A phenylalanine on a loop of the target lies between two helices of an 81-residue minibinder. The target is the Activator of Hsp90 ATPase homologue 1/2-like C-terminal domain-containing protein from Alphaproteobacteria.

Target sequence: MMADRTMIMERVIKAPRAVVWGAWVNPVSLPQWWGPDGFSCRTSRIDLRTGGEWLFDMIGPDGKVYPNHHLYVLIQPQSRIEYTLLWGENGPKHADAAVDLTEEGGHTKVTMRMVFITPEECAQAKGFGAEALGVQTLGKLAKAIGAD

Starting binder: MNFMELMMDKQAVKSGSPEEAQAAVDRIIAAIDTLEKENEPKNRYEAVRSVLKELLKVRPEIPQVKAALERVDKKLEAMMN

Co-folded model of the target and the binder:
């Protein structure tokens, strides 16, 4: 079932949708807030449009480097981003992701959804705390725009 | 060990050179040592078991994978009441 392959993280951010969107589709700001607490991003290539990409390393608090590659399938202004996640350039596929922004009374509900290749991989990610890391990432977004 | 580390090691066992695969298996085993030392919860062991089961299917010729899976199964059995 699709549900067995899906991991969902949500947060209501106290900011208008345009502000949240602007922080997301900005090649300067996105690498500054993306990632769990203690992680940073080092960008090689970034082109935030449909058919574009973000090739980067995530660097953990211990300095360990995790290659990442986002391939943008759809960037629908102010409402939705769809991308494929790879384990680095030419790396194997990790998951498909979608981000939805919906208005809630002057605030923005951000829903991040990851669909893993198999139910087993989804359970592996959840068992190792990937949901909590996604929630931390949304917290960093809120802080970056002053909406925490 | 974090989620990204576990997934990268899994991929190295599946598709790396024999040397890369062996090093990755060693790192997964070291992660099991860490889980035990730190009294990590059952779901962490269940996730590692899931990875090891996947690896046993793909690389059955690496004997340490089977041994690690047996070790994790015994630990999980010991955690049941």
């Amino acid at each position: 079932m699709m549900a067995d392959r899906t991991m969902i993280m949500e947060r209501v951010i106290k900011a208008p949708r345009a502000v949240v969107w602007g922080a997301w589709v900005n090649p300067v700001s996105l690498p500054q807030w993306w990632g769990p607490d203690g992680f940073s991003c080092r960008t090689s290539r970034i082109d935030l449009r449909t058919g574009g990409e973000w090739l980067f390393d995530m660097i953990g608090p211990d300095g360990k480097v995790y290659p990442n590659h986002h391939l943008y399938v759809l960037i629908q202004p102010q409402s939705r981003i769809e991308y494929t996640l790879l384990w680095g350039e030419n790396g194997p596929k990790h998951a498909d992701a979608a981000v939805d922004l919906t208005e809630e009374g002057g605030h923005t509900k951000v829903t991040m959804r990851m669909v893993f290749i198999t139910p087993e991989e989804c359970a592996q990610a959840k068992g190792f705390g990937a949901e909590a890391l996604g929630v931390q990432t949304l917290g960093k977004l809120a802080k970056a725009i002053g909406a925490d | 060990m974090n989620f990204m580390e576990l997934m990268m090691d899994k991929q190295a066992v599946k598709s790396g050179s024999p040397e890369e695969a062996q090093a990755a298996v060693d790192r997964i085993i070291a992660a099991i040592d860490t889980l035990e030392k730190e009294n990590e919860p059952k779901n962490r062991y269940e996730a590692v078991r899931s990875v090891l089961k996947e690896l046993l299917k793909v690389r059955p010729e690496i004997p340490q994978v089977k041994a690690a899976l047996e070790r994790v199964d015994k630990k999980l059995e010991a955690m049941m009441n």

That phenylalanine is Phe128. The binder's first helix also covers target Phe39, Met58, Tyr66 and Trp87, while its third helix runs past target Gln124. All structures and outcomes here are computed, and none is confirmed by experiment. Each mutant is compared with the baseline, the best design up to that point.

## Mutant 1: R44P

R44P brings no predicted change from the baseline. In helix 3, proline rests against target Phe128 just as arginine does, which suggests that this contact needs neither a long side chain nor a positive charge. Arg44 stays.

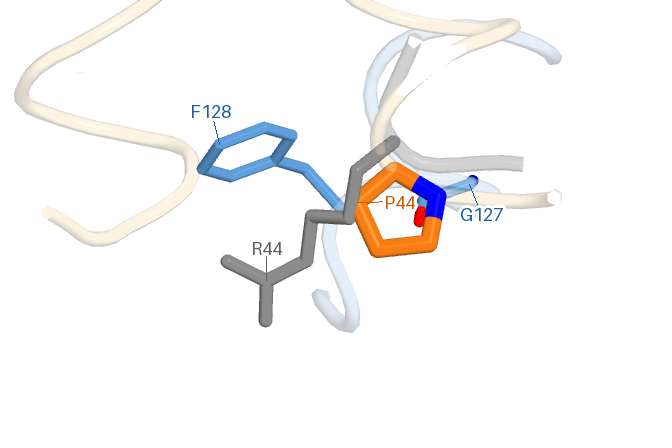
R44P, with the old side chain in gray, the new one in orange, and target Gly127 and Phe128 in blue. Dashes in these pictures mark polar contacts in a single prediction; only those that persist from model to model count as bonds in the text.

## Mutant 2: V51F

In the V51F mutant, the modelled interaction is weakened. Either side chain meets target Gln124 from helix 3, but with phenylalanine, binder Met8 loses its contact with target Trp87. The bulky ring may shift how the binder sits. Val51 is retained.

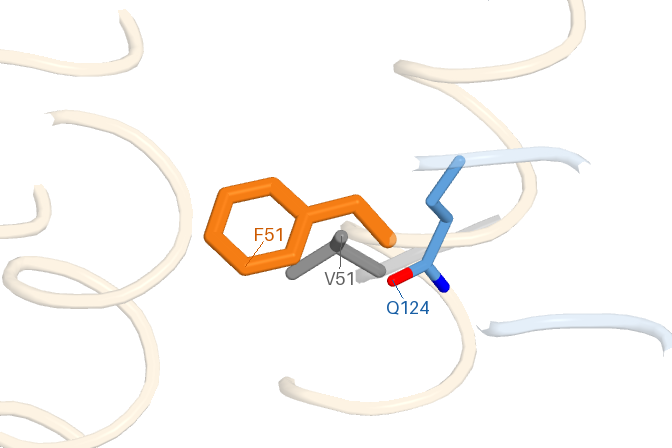
V51F beside target Gln124.

## Mutant 3: F3L

With F3L, predicted binding holds steady. Phe3, in helix 1, lies against target His94, Ala125 and Ala130. Leucine keeps both alanines and exchanges His94 for Phe128, apparently an even trade. The baseline keeps Phe3.

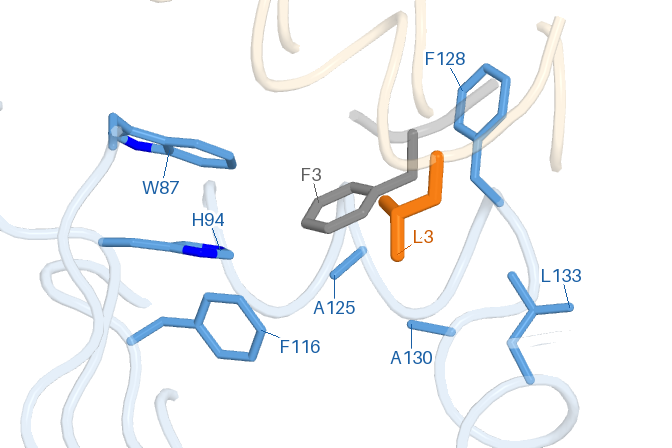
F3L among target His94, Ala125, Phe128 and Ala130.

## Mutant 4: M1Q

The computed affinity of M1Q is on par with the baseline. Glutamine takes over methionine's contact with target Phe128, so the binder's terminal loop seems to tolerate a polar residue. Binder Gln11 parts from target Pro92 at no evident cost. The mutation is not kept.

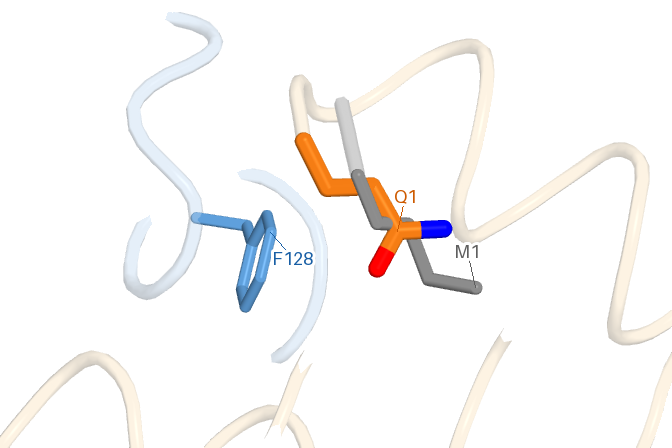
M1Q next to target Phe128.

## Mutant 5: Q11L/T34E

With Q11L/T34E in place, the binder is predicted to outbind the baseline. In helix 1, Gln11 touches only target Pro92, whereas leucine also reaches Trp87, whose ring suits a nonpolar neighbor. Position 34, in helix 2, makes no lasting target contact either way. Leucine is therefore the likelier cause, although neither mutation is tested alone. Both enter the baseline.

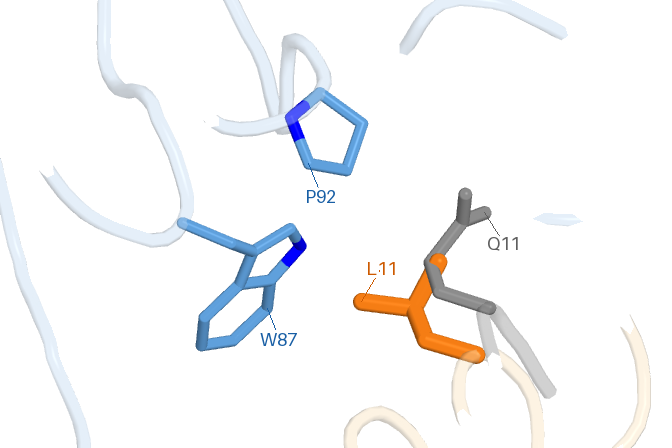
Q11L with target Trp87 and Pro92.

## Mutant 6: V51Y

Following V51Y, predicted affinity falls sharply. Valine sits against target Gln124, but tyrosine only grazes it, and binder Glu5 loses its packing against target Lys64. As with phenylalanine, a ring here disturbs helix 1, suggesting that it is too large. Val51 stays.

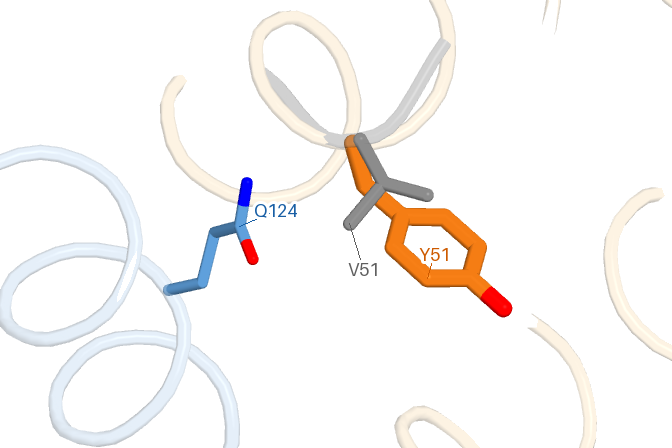
V51Y near target Gln124.

## Mutant 7: M4F

M4F gives a predicted improvement on the baseline. In helix 1, Met4 contacts target Phe39, Met58 and Tyr66. Phenylalanine keeps these and adds Pro36, Trp87 and Leu133. Its broad, rigid ring probably fills this hydrophobic, aromatic-rich pocket better than a slender, flexible chain. Phe4 is carried forward.

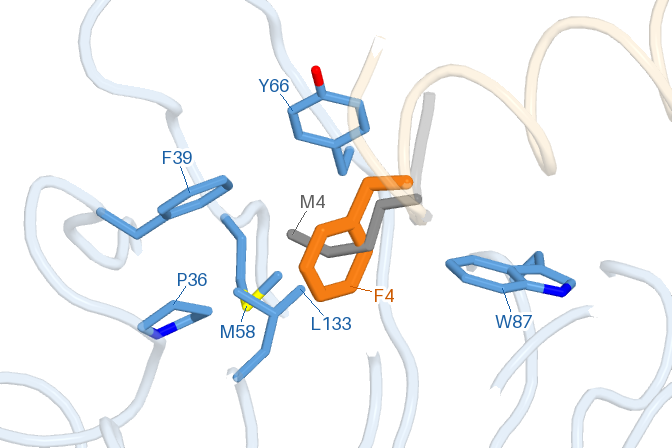
M4F amid target Pro36, Phe39, Met58, Tyr66, Trp87 and Leu133.

## Mutant 8: N43A

In the N43A mutant, the modelled interaction is strengthened. Asn43, in helix 3, hydrogen-bonds to the backbone of target Gly127 in the starting design, but in the current baseline it only brushes that residue, as does alanine. Binder Met1 also leaves target Phe128. These contacts do not explain the gain, though alanine's preference for helices may contribute. Ala43 joins the baseline.

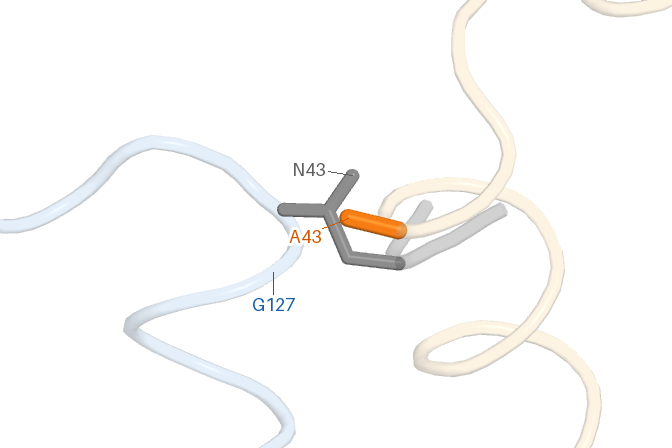
N43A beside target Gly127.

## Mutant 9: L6F

With L6F, predicted binding weakens. Both residues reach target Phe128 from helix 1, and binder Arg44 even gains a hydrogen bond to the backbone of target Gly127. The contacts offer no clear cause, but a ring may fit less comfortably among the side chains already surrounding Phe128. Leu6 remains.

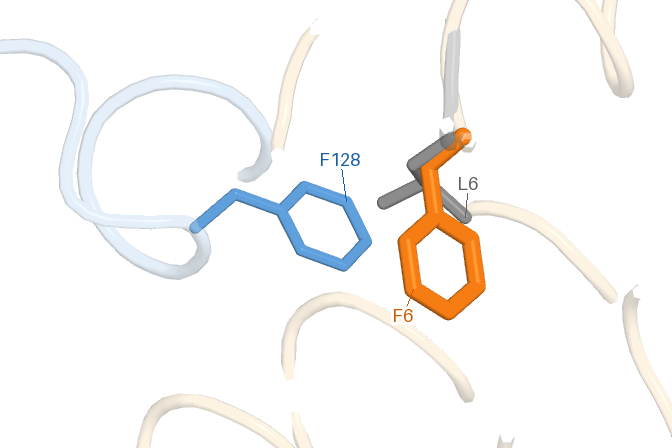
L6F with target Phe128.

## Mutant 10: V48I

The computed affinity of V48I is level with the baseline. Both branched residues meet target Phe128 from helix 3, and isoleucine's extra carbon finds no new partner. Val48 is retained.

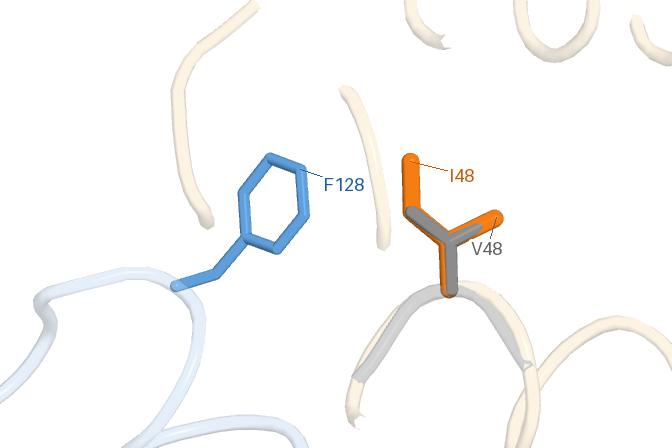
V48I next to target Phe128.

## Mutant 11: F4M

With F4M in place, the binder is expected to underperform the baseline. The reversion gives up target Pro36, Trp87 and Leu133, and binder Met8 loses target Tyr66. Binder Met1 regains target Phe128 and binder Asn2 hydrogen-bonds to Tyr66, but these peripheral contacts apparently cannot replace a well-filled pocket. Phe4 stays.

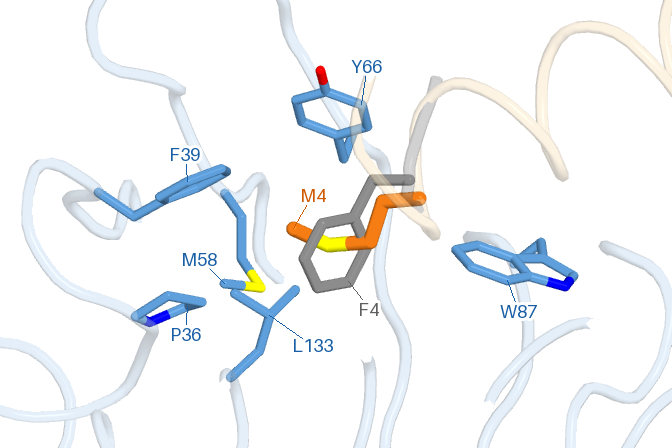
F4M among target Pro36, Phe39, Met58, Tyr66, Trp87 and Leu133.

## Mutant 12: F3N

Following F3N, predicted affinity drops steeply. Phe3 now contacts target His94, Ala125, Phe128 and Ala130. With asparagine, the complex cannot be modelled reliably, so its contacts are unknown. A short polar amide probably fails to cover a surface that phenylalanine and leucine can both occupy. The mutation is discarded.

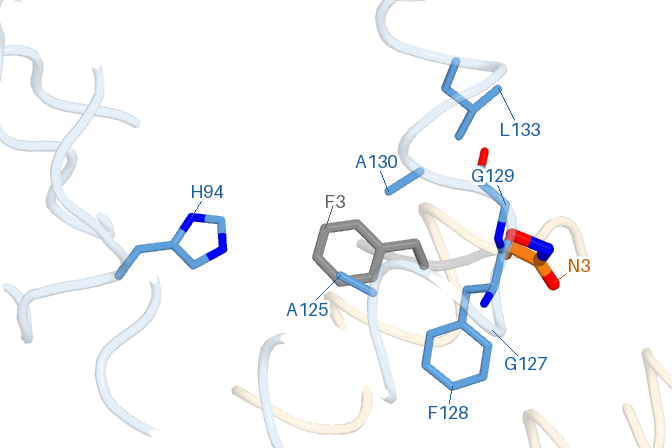
F3N with target His94, Ala125, Phe128, Ala130 and their neighbors.

## Mutant 13: L11T/V51S

L11T/V51S is a large predicted regression from the baseline. Thr11 keeps target Pro92 but lacks leucine's contact with Trp87. Ser51 replaces valine's packing against target Gln124 with a hydrogen bond, and binder Met1 returns to target Phe128. Both mutations remove nonpolar surface, a plausible cause, but their shares cannot be separated. Neither is kept.

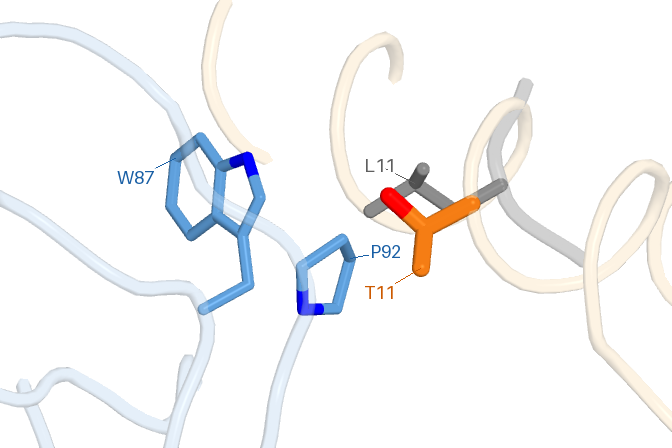
L11T beside target Trp87 and Pro92.

## Mutant 14: F3Y

In the F3Y mutant, the modelled interaction is stronger. Tyrosine preserves the ring's contacts with target His94, Ala125, Phe128 and Ala130 and adds a hydrogen bond to His94. Unlike asparagine, it supplies a polar group while retaining a broad packing surface, which probably explains the gain. Tyr3 enters the baseline.

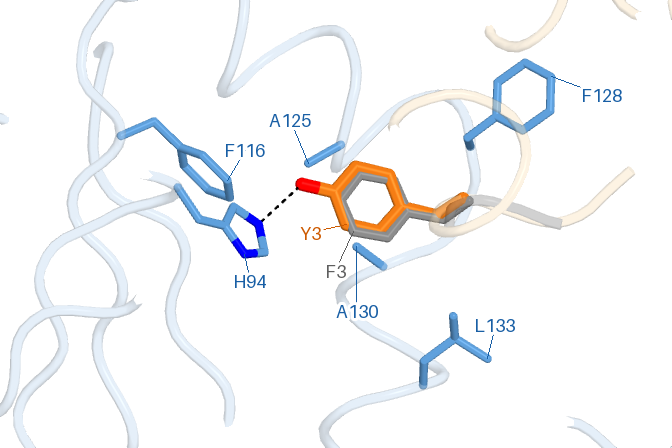
F3Y amid target His94, Ala125, Phe128 and Ala130.

## Mutant 15: M8Q

With M8Q, predicted binding is about the same. Met8, in helix 1, touches target Tyr66 and Trp87, while glutamine keeps only Tyr66. The loss may matter little because binder Phe4, Met7 and Leu11 also cover Trp87. Met8 remains.

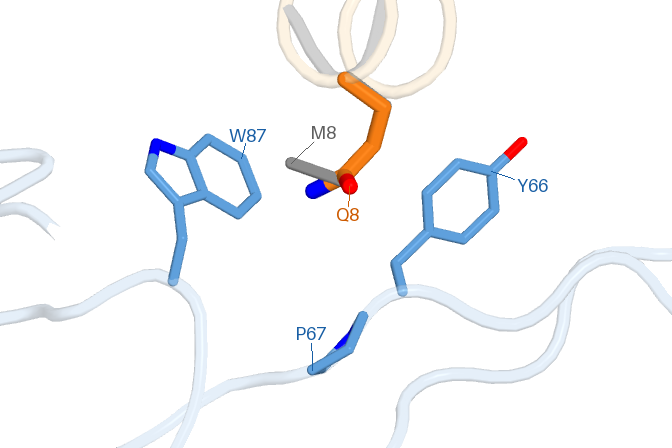
M8Q near target Tyr66, Pro67 and Trp87.

## Mutant 16: S15Q

The computed affinity of S15Q is comparable to the baseline's. Ser15, farther along helix 1, has no stable target contact, and the longer glutamine only skims target Pro92. This position seems to lie at the rim of the interface. Serine stays.

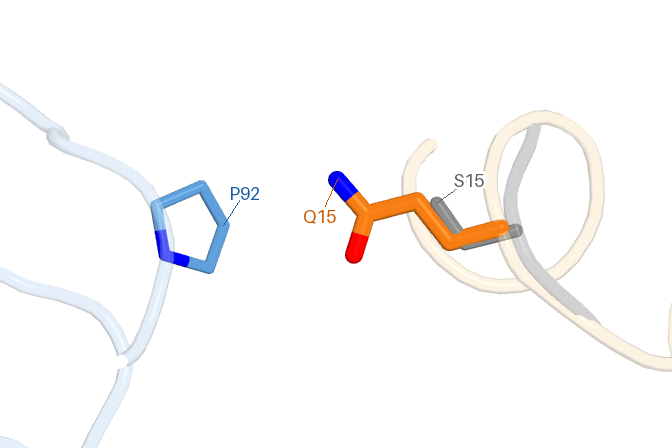
S15Q and target Pro92.

## Mutant 17: L6F/M8Q

With L6F/M8Q in place, the binder is predicted to fall short of the baseline. Phe6 meets target Phe128 as leucine does. Gln8 keeps target Tyr66, loses Trp87 and hydrogen-bonds to the backbone of Val65. Since M8Q alone is neutral and L6F alone is unfavorable on an earlier baseline, Phe6 is the probable cause. The pair is dropped.

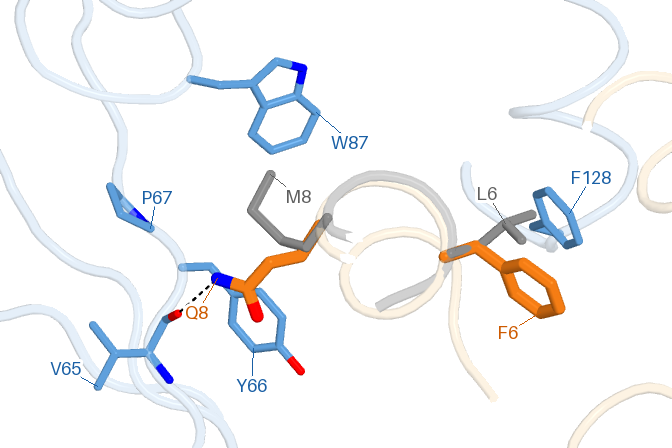
L6F/M8Q with target Val65, Tyr66, Trp87 and Phe128.

## Mutant 18: M1I

Following M1I, predicted affinity is maintained. Isoleucine lies against target Phe128, as methionine and glutamine do, so this terminal position appears undemanding. Met1 is retained.

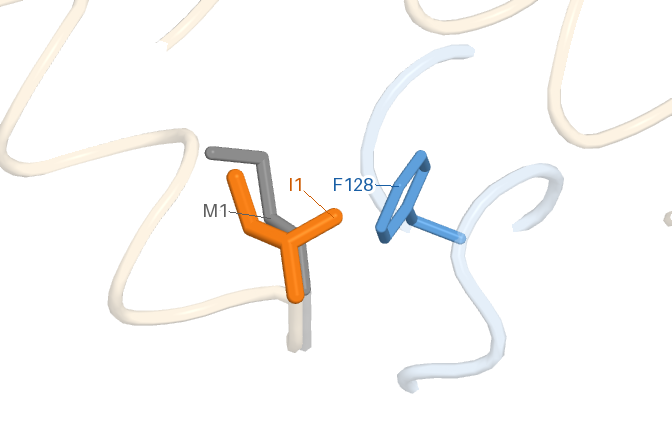
M1I beside target Phe128.

## Mutant 19: M8Q/R44M

M8Q/R44M yields no predicted change from the baseline. Gln8 again keeps target Tyr66 and loses Trp87, while Met44 takes arginine's place against target Phe128. This agrees with the tolerance each position shows separately. Neither mutation is adopted.

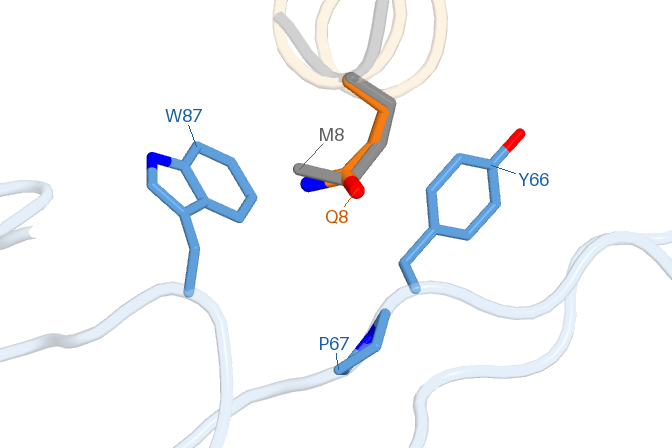
M8Q alongside target Tyr66, Pro67 and Trp87.

## The resulting design

The best design is mutant 14, which carries F3Y/M4F/Q11L/T34E/N43A. It is predicted to bind far better than the starting design, and its interface is modelled with confidence.

Final binder: MNYFELMMDKLAVKSGSPEEAQAAVDRIIAAIDELEKENEPKARYEAVRSVLKELLKVRPEIPQVKAALERVDKKLEAMMN

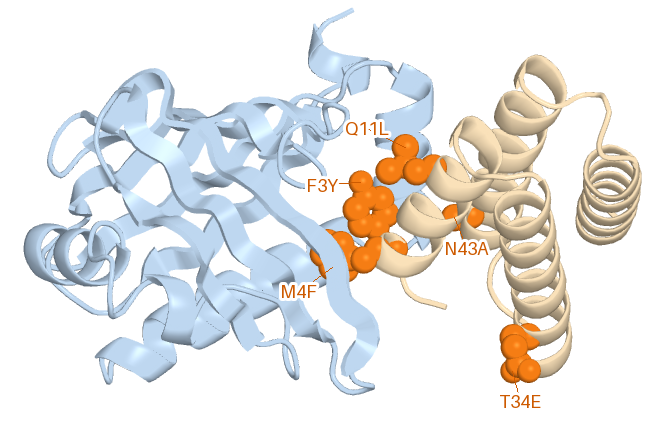
The final complex, with the target in pale blue, the binder in pale orange, and side chains that differ from the start as orange spheres.

The predictions favor a binder anchored by two adjacent aromatic residues in helix 1. Position 4 prefers phenylalanine to methionine in the pocket around target Phe39, Met58 and Tyr66. Position 3 needs a sizeable packing surface: leucine and phenylalanine serve, and tyrosine, with its hydrogen bond to target His94, does best. Leucine at 11 extends the nonpolar face over target Trp87 and Pro92, although its support comes only from double mutants.

Elsewhere the predictions favor modest size: leucine at binder position 6 against target Phe128, valine at 51 against target Gln124, and alanine at 43. Positions 1, 8, 15, 44 and 48 accept the replacements tried without benefit. Salt bridges from binder Glu5 and Lys10 to target Lys64 and Glu121, respectively, appear in both the starting and final designs, but their value is untested.

The changes to avoid are aromatic rings at 6 or 51, a small polar residue at 3, and small polar residues at 11 and 51 together. In these models, a new hydrogen bond is most useful when the packing around it is preserved.